# Shaping a minibinder for a putative polyketide cyclase

The starting design is a 67-residue minibinder that rests mainly its first and third helices against a putative polyketide cyclase, with its tail reaching in among the target's strands.

Target: MAGHTENEITIAAPVDLVWDMTNDLERWPELFSEYASCEVLSREANTVTFRLTMHPDENGKVWSWVSERTADREKLVVRARRVETGPFEYMNIVWEYEETPDGTRMHWTQDFAMKPDAPVDDAGMTDIINRNSPIQMALIRDRIEEVSCTTP

Starting design: NNNFSEEELEEAFEYFLAMLAAFQGDDEEAAEEAREYFREEFDKAEDQEEKYAVLEEMARYFGPYSQ

Predicted structure:
């Protein structure tokens, strides 16, 4: 059995701004407050390999991993995967962007499976993602809309 | 307005609270201390932004799940 999630939000901002802000990896800690740092390790064509590091939890544990993402601005699609899979057997991600009358729809798809020794199974991680991603998307929307409102 | 009702935020909080133990292993004291800490922080949050911050802090326990 595998995990699958889809979450989306509409951001009242032009698609170019939403794309630029959500794909500026070096500024991800400003956009995603979960991340303490995002370090680009290599770039080849449209593909970036990067290290994400979260803020420590209350026990001082720090999650850090390497991912790979390929961005296609003309199609408004990003495909990503975990290179260092951690508790996942695999984690594959698709971000899609669509212009709408109300702004930009941003849609995140995750397809994954948990390792047998992970702290939670596929269903547990599905529930965590489906509760956390909407919160993250709302915070991202608010930050982008603030920029959109204050930038001539 | 952020698209989340107070009820939705509380539901997410209670779910995250329940899941913390899975990520603490067998350390029941650490799990209880974390639950008590986050209960206090969530109860004293004055708006949705502060509640989101509590939920984000809790999510650090769950590790990498979306990028």
């Amino acid at each position: 059995m595998a995990g699958h999630t889809e979450n989306e939000i509409t951001i009242a901002a032009p698609v170019d701004l939403v794309w630029d802000m959500t794909n500026d990896l070096e500024r991800w800690p400003e956009l995603f407050s979960e991340y303490a740092s995002c370090e680009v390790l290599s770039r080849e064509a449209n593909t970036v390999t990067f290290r994400l590091t979260m803020h420590p939890d209350e026990n001082g544990k720090v999650w850090s991993w390497v991912s790979e993402r390929t961005a296609d601005r003309e199609k408004l699609v990003v495909r990503a995967r975990r290179v260092e899979t951690g508790p996942f057997e695999y984690m594959n991600i698709v971000w899609e962007y669509e212009e709408t009358p109300d702004g930009t729809r941003m849609h995140w798809t995750q397809d994954f499976a948990m390792k047998p020794d992970a702290p939670v199974d596929d269903a547990g991680m599905t529930d965590i993602i489906n509760r956390n991603s909407p919160i993250q998307m709302a915070l991202i929307r608010d930050r982008i809309e603030e920029v959109s409102c204050t930038t001539p | 307005n952020n698209n989340f009702s107070e009820e939705e935020l509380e539901e997410a909080f209670e779910y995250f609270l329940a899941m913390l133990a899975a990520f603490q292993g067998d350390d029941e004291e650490a799990a209880e201390e974390a639950r008590e800490y986050f209960r206090e922080e969530f109860d004293k949050a004055e708006d949705q932004e502060e509640k989101y911050a509590v939920l984000e802090e809790m999510a650090r326990y769950f590790g990498p799940y979306s990028q």

All structures here are computed, as is every judgment that binding rises, falls or holds; nothing is measured.

Binder F4, Y52 and L55 gather around target I135, while binder M19, F23 and F62 surround target I128. The binder's last residue, Q67, lies against target W28, Y35 and W95. Each candidate adds substitutions to the best design so far, called the working design.

## F4W/Y61G

Binder F4 rests on target P134 and I135, and binder Y61 on target D57 and E58. Does F4W/Y61G compromise binding relative to the starting design?

Prediction: Yes, it compromises it.

No reliable pose emerges. Tryptophan may be too bulky, or glycine may loosen the third helix while giving up the ring's contacts.

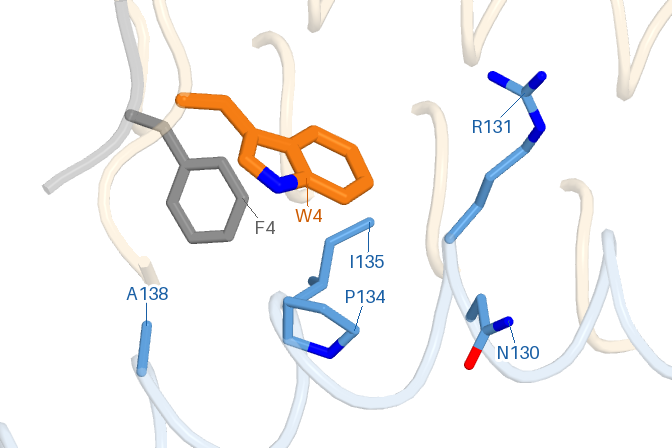
F4W near target P134, I135 and A138, with the old side chain gray, the new one orange and target residues blue. Here and below, any dashes link polar atoms that lie close in one sampled model; the text counts only contacts that most of the models share.

## A59V/R60H

Binder A59 grazes target E34, M54 and N132, while binder R60 lies along target H55 and D57 and hydrogen-bonds to the target's P56 backbone. What effect on binding is expected?

Prediction: It is expected to diminish greatly.

The model cannot place this candidate with confidence. Histidine lacks arginine's reach, and branched valine may crowd the site.

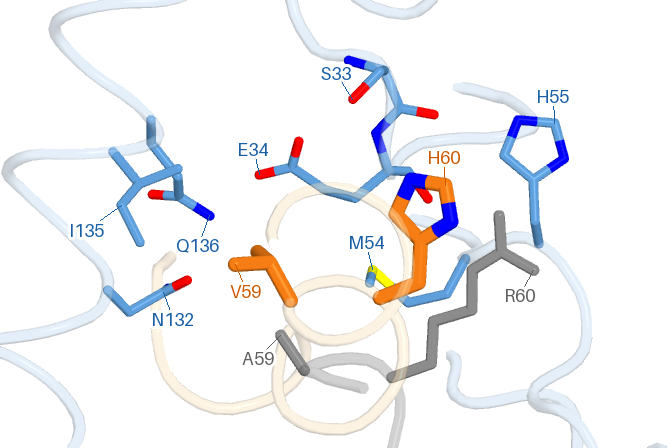
A59V/R60H near target E34, M54, H55 and N132.

## E11W/F23Y

Binder E11 only brushes target R131, whereas binder F23 sits against target P119, V120 and I128. What is the expected affinity change?

Prediction: A large decrease.

The pose is uncertain. A hydroxyl may suit that nonpolar patch poorly, and tryptophan removes a charge complementary to target R131.

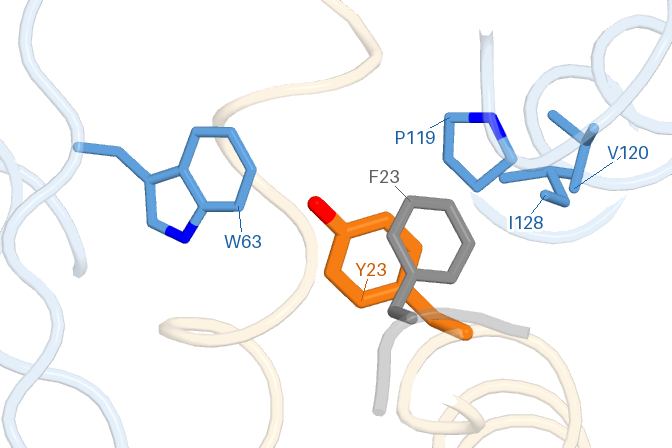
F23Y near target P119, V120 and I128.

## N3D/F16N/E56M

Binder N3 skims target R141, and binder F16 leans on target R131 and N132. Binder E56 hydrogen-bonds to target S33 and touches L139. What's the binding verdict?

Prediction: Favorable, with stronger binding.

Binder D3 forms a salt bridge with target R141, binder N16 hydrogen-bonds to target N132, and binder M56 settles against target N132, I135 and Q136. Each plausibly suits its surroundings, though their shares cannot be separated. This becomes the working design.

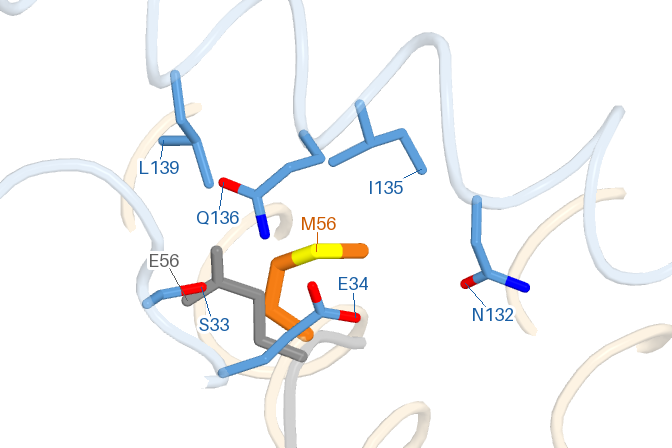
E56M near target N132, I135 and Q136.

## M56T/G63Y

Binder M56 holds those new contacts, while binder G63 hardly reaches target M54 and W63. What happens to binding in this variant?

Prediction: It likely goes down.

Binder Y63 finds target W63, G86 and P87, but binder T56 only grazes its neighbors. Threonine may be too short, or the tail may need glycine's flexibility. The working design stays.

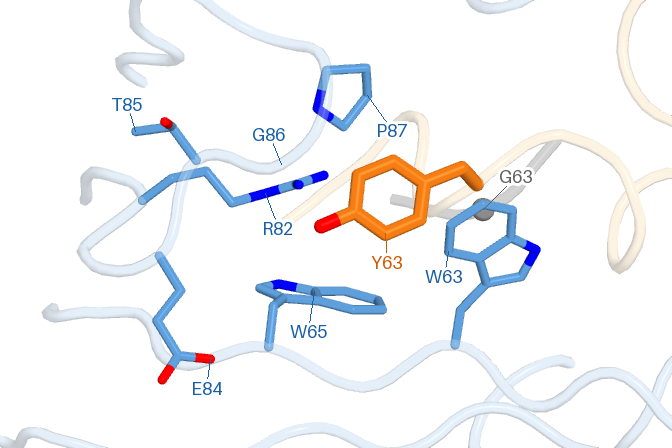
G63Y near target W63, G86 and P87.

## S66L/Q67L

Binder S66 hydrogen-bonds to target Y35, and binder Q67 nestles among target W28, Y35, L52 and W95. Do two leucines compromise binding?

Prediction: No, they roughly match the working design.

Binder L66 meets target F32 and W108, and binder L67 meets target W28, L52, I93 and W95. Added nonpolar contact may offset the lost hydrogen bond. Neither substitution is kept.

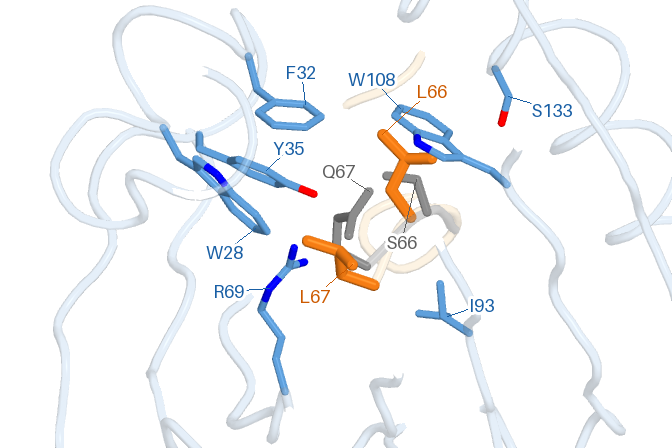
S66L/Q67L near target W28, F32, I93 and W108.

## Y15I/Q24M/F62M

Binder Y15 rests on target R131, binder Q24 brushes target N59, and binder F62 touches target I128. How is binding expected to respond?

Prediction: It is expected to diminish.

All three replacements keep the same partners, although binder Q67 loses a backbone hydrogen bond to target R82. The contacts offer no clear explanation.

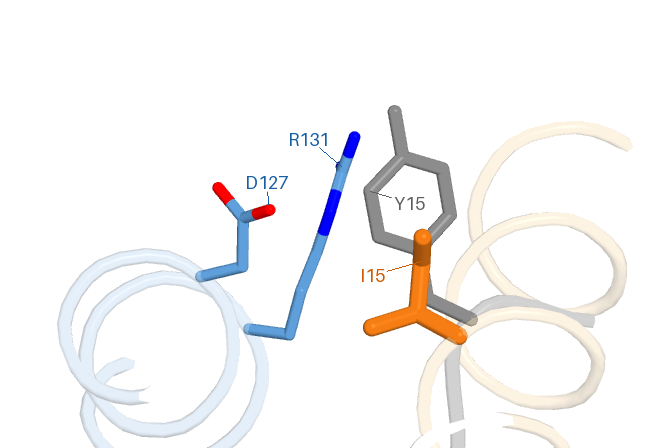
Y15I near target D127 and R131.

## F4L/F23M/Q67E

Binder F4 and F23 cover the nonpolar patches at target I135 and I128, respectively, and binder Q67 occupies the pocket by target W95. Which way is affinity expected to move?

Prediction: Sharply down.

No dependable pose is found. Two rings disappear and a charge is introduced at a largely nonpolar site; any of these could be costly.

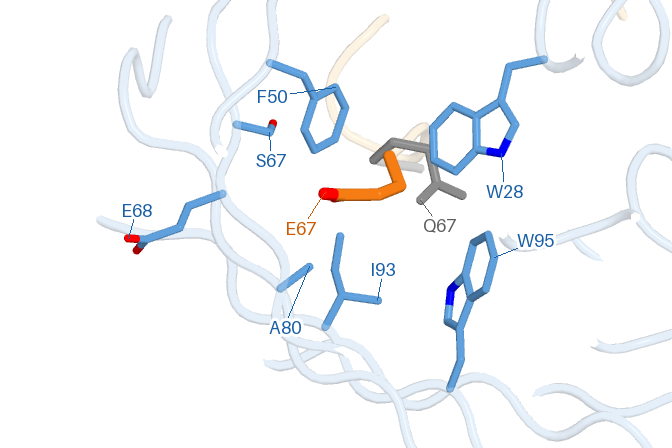
Q67E near target W28, I93 and W95.

## Y15H/Q67F

Binder Y15 contacts target R131, while binder Q67 sits in the pocket and makes backbone hydrogen bonds to target S67 and R82. What's the verdict on this pair?

Prediction: Favorable, as binding strengthens.

Binder H15 spans target D127, I128 and R131. Binder F67 contacts target W28, F32, I93, W95, W108 and Q110, with backbone hydrogen bonds to target Y35, W65 and S67. A phenyl ring probably fills this aromatic pocket well, though histidine may contribute too. Both join the working design.

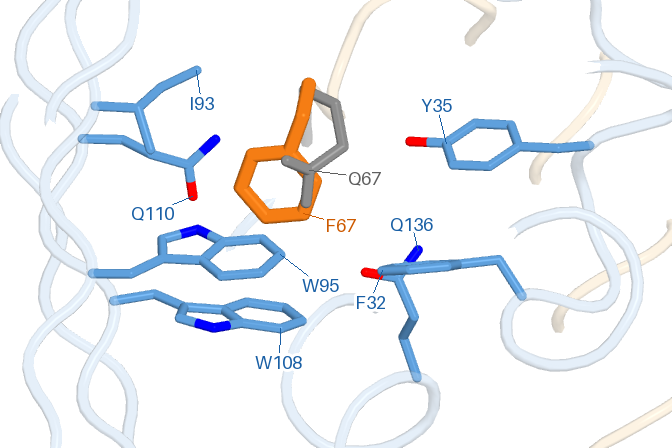
Q67F near target F32, I93, W95 and W108.

## M56Y/E57F/F62I

Binder M56 lies against target E34, N132, I135 and Q136. Binder E57 faces the like charge of target E58, and binder F62 touches target I128. What happens to binding?

Prediction: It likely drops steeply.

The pose is unresolved. Removing the repulsion ought to help, so the trouble may lie with a rigid ring at 56 or a branched side chain at 62.

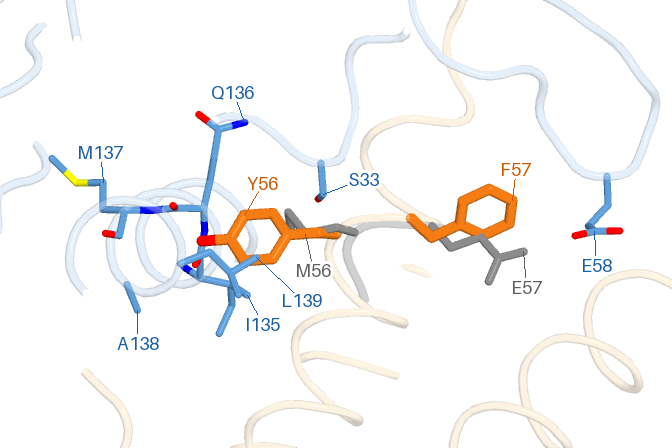
M56Y/E57F laid onto the earlier design's pose, near target E58, I135 and Q136.

## M56Q/F67Y

Binder M56 sits beside target I135, and binder F67 fills the aromatic pocket. Does making both more polar compromise binding?

Prediction: Yes, severely.

Binder Q56 hydrogen-bonds to target S33 and touches L139, as the original glutamate did. Of the pocket contacts, binder Y67 retains only target W95, suggesting that its hydroxyl is hard to accommodate.

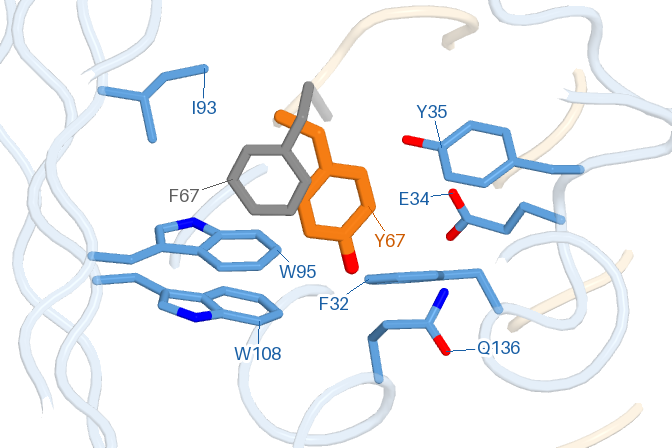
F67Y near target F32, W95 and W108.

## F4L/F38I

Binder F4 covers target P134 and I135, and binder F38 leans on target E58. What effect should we expect from trading both rings for aliphatic side chains?

Prediction: Binding is expected to weaken greatly.

There is no trustworthy pose. Both F4L candidates fare badly, hinting that a broad ring matters there, but neither tests it alone.

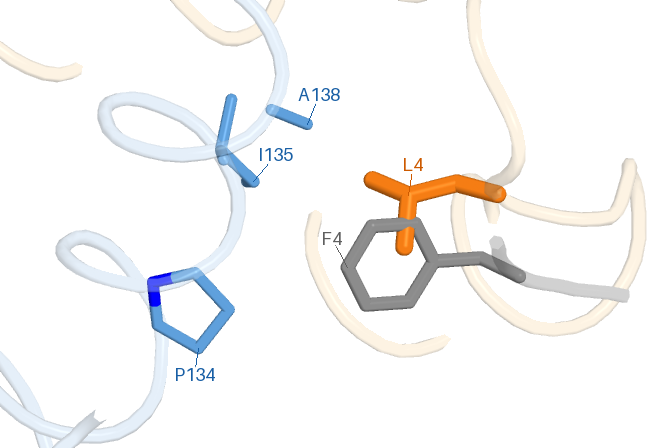
F4L near target P134, I135 and A138.

## A12V/Y52R

Binder A12 just reaches target R131, and binder Y52 lies on target I135 and L139. What is the expected change in affinity?

Prediction: An increase.

Binder R52 preserves both contacts and adds a salt bridge to target D142, despite the nearby positive charge of target R141. Arginine's long stem and charged tip seem to suit this mixed surface. Binder V12 only skims target R131 and N132. The pair is carried forward.

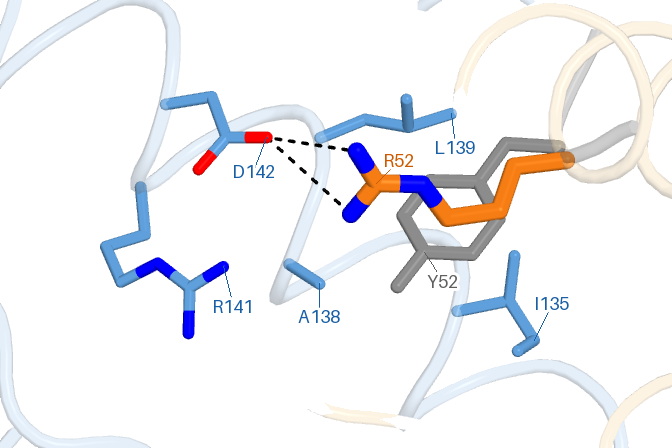
Y52R near target I135, L139, R141 and D142.

## F23M/F67Y

Binder F23 spans target P119, V120 and I128, while binder F67 contacts target F32, I93, W95 and W108. What's the binding verdict here?

Prediction: Unfavorable, with much weaker binding.

Binder M23 holds only target P119. Binder Y67 stays among the aromatics this time, but loses target I93 and the backbone hydrogen bonds. Both positions may fit phenylalanine closely.

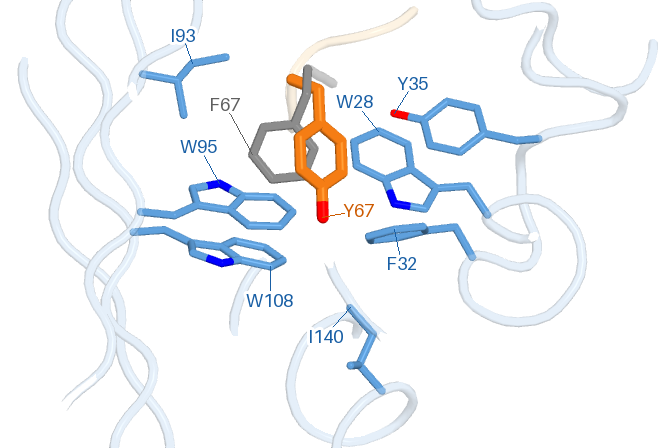
F67Y near target W28, F32, Y35, W95 and W108.

## H15Q/Y65W/S66Y

Binder H15 touches target D127, I128 and R131, and binder Y65 touches target I128, I129 and N132. Binder S66 hydrogen-bonds to target E34. Where does binding go?

Prediction: It likely goes down.

Binder Q15 keeps only target R131, and binder W65 also lets go of target I128. Binder Y66 reaches target W108 and Q136 but gives up the hydrogen bond. Thinner coverage of target I128 may contribute.

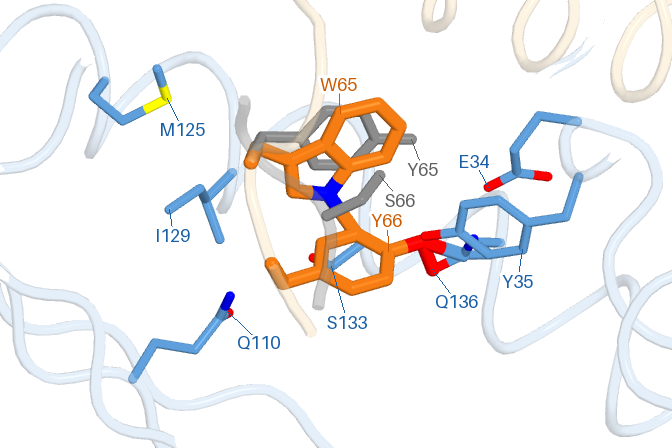
Y65W/S66Y near target E34, Q110, I129 and Q136.

## A53L/E57R

Binder A53 has no consistent partner, and binder E57 sits near target E58. Does A53L/E57R compromise binding?

Prediction: No, it's an improvement.

Binder L53 reaches target L139, and binder R57 forms a salt bridge with target E58. Added nonpolar contact and the switch from repulsion to attraction may both help. This becomes the working design.

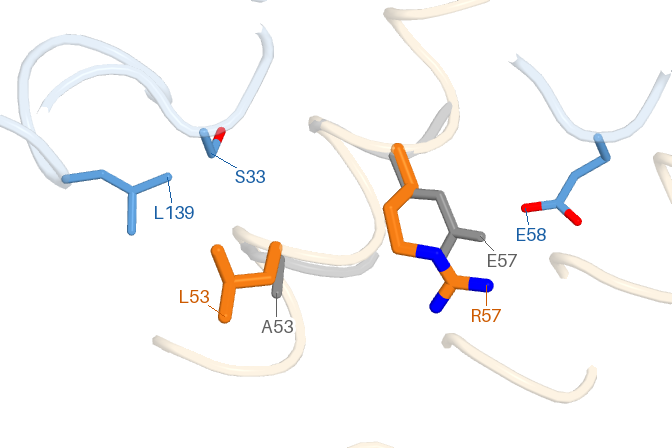
A53L/E57R near target E58 and L139.

## D3T/Y61F

Binder D3 now only brushes target R141, and binder Y61 rests on target D57 and E58. What effect on binding is expected?

Prediction: Essentially none.

Binder T3 hydrogen-bonds to target R141, while binder F61 keeps tyrosine's partners and adds target N59. The charge at 3 and hydroxyl at 61 appear dispensable, but neither substitution is adopted.

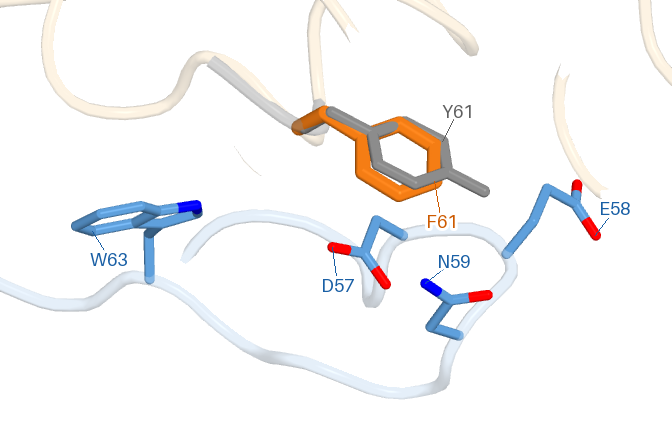
Y61F near target D57, E58 and N59.

## What this target wants

The best design carries N3D/A12V/Y15H/F16N/Y52R/A53L/E56M/E57R/Q67F. It has a confidently modelled interface and is predicted to bind far better than the start.

Final design: NNDFSEEELEEVFEHNLAMLAAFQGDDEEAAEEAREYFREEFDKAEDQEEKRLVLMRMARYFGPYSF

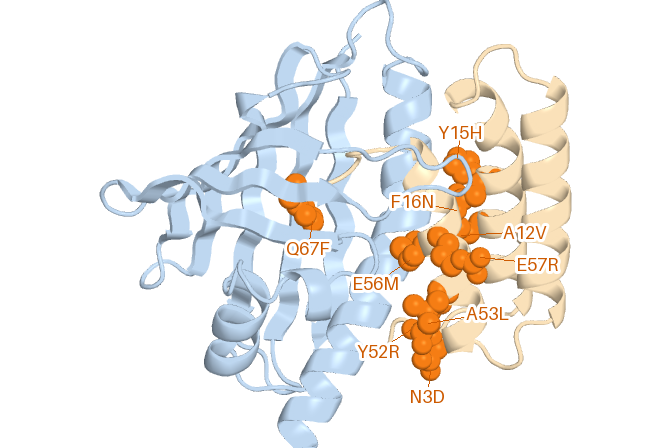
The final complex, with the target pale blue, the binder pale orange and side chains that differ from the start as orange spheres.

Because the substitutions come in groups, lessons about single positions are inferences. The predictions favor phenylalanine at binder 67 in the target's aromatic pocket, at 4 against target P134 and I135, and at 23 and 62 around target I128. Along the third helix, they favor leucine at 53 beside target L139 and flexible methionine at 56 beside target I135.

At more polar surfaces, they favor complementary partners: binder R52 for target D142, binder R57 for target E58, binder N16 for target N132, and binder H15 near target D127 and R131. Binder R60 and a ring at 61 appear worth keeping against the target loop around D57.

The predictions argue against tyrosine or glutamate at binder 67, replacing the phenylalanines at 4, 23 or 62, and short, polar or aromatic side chains at 56.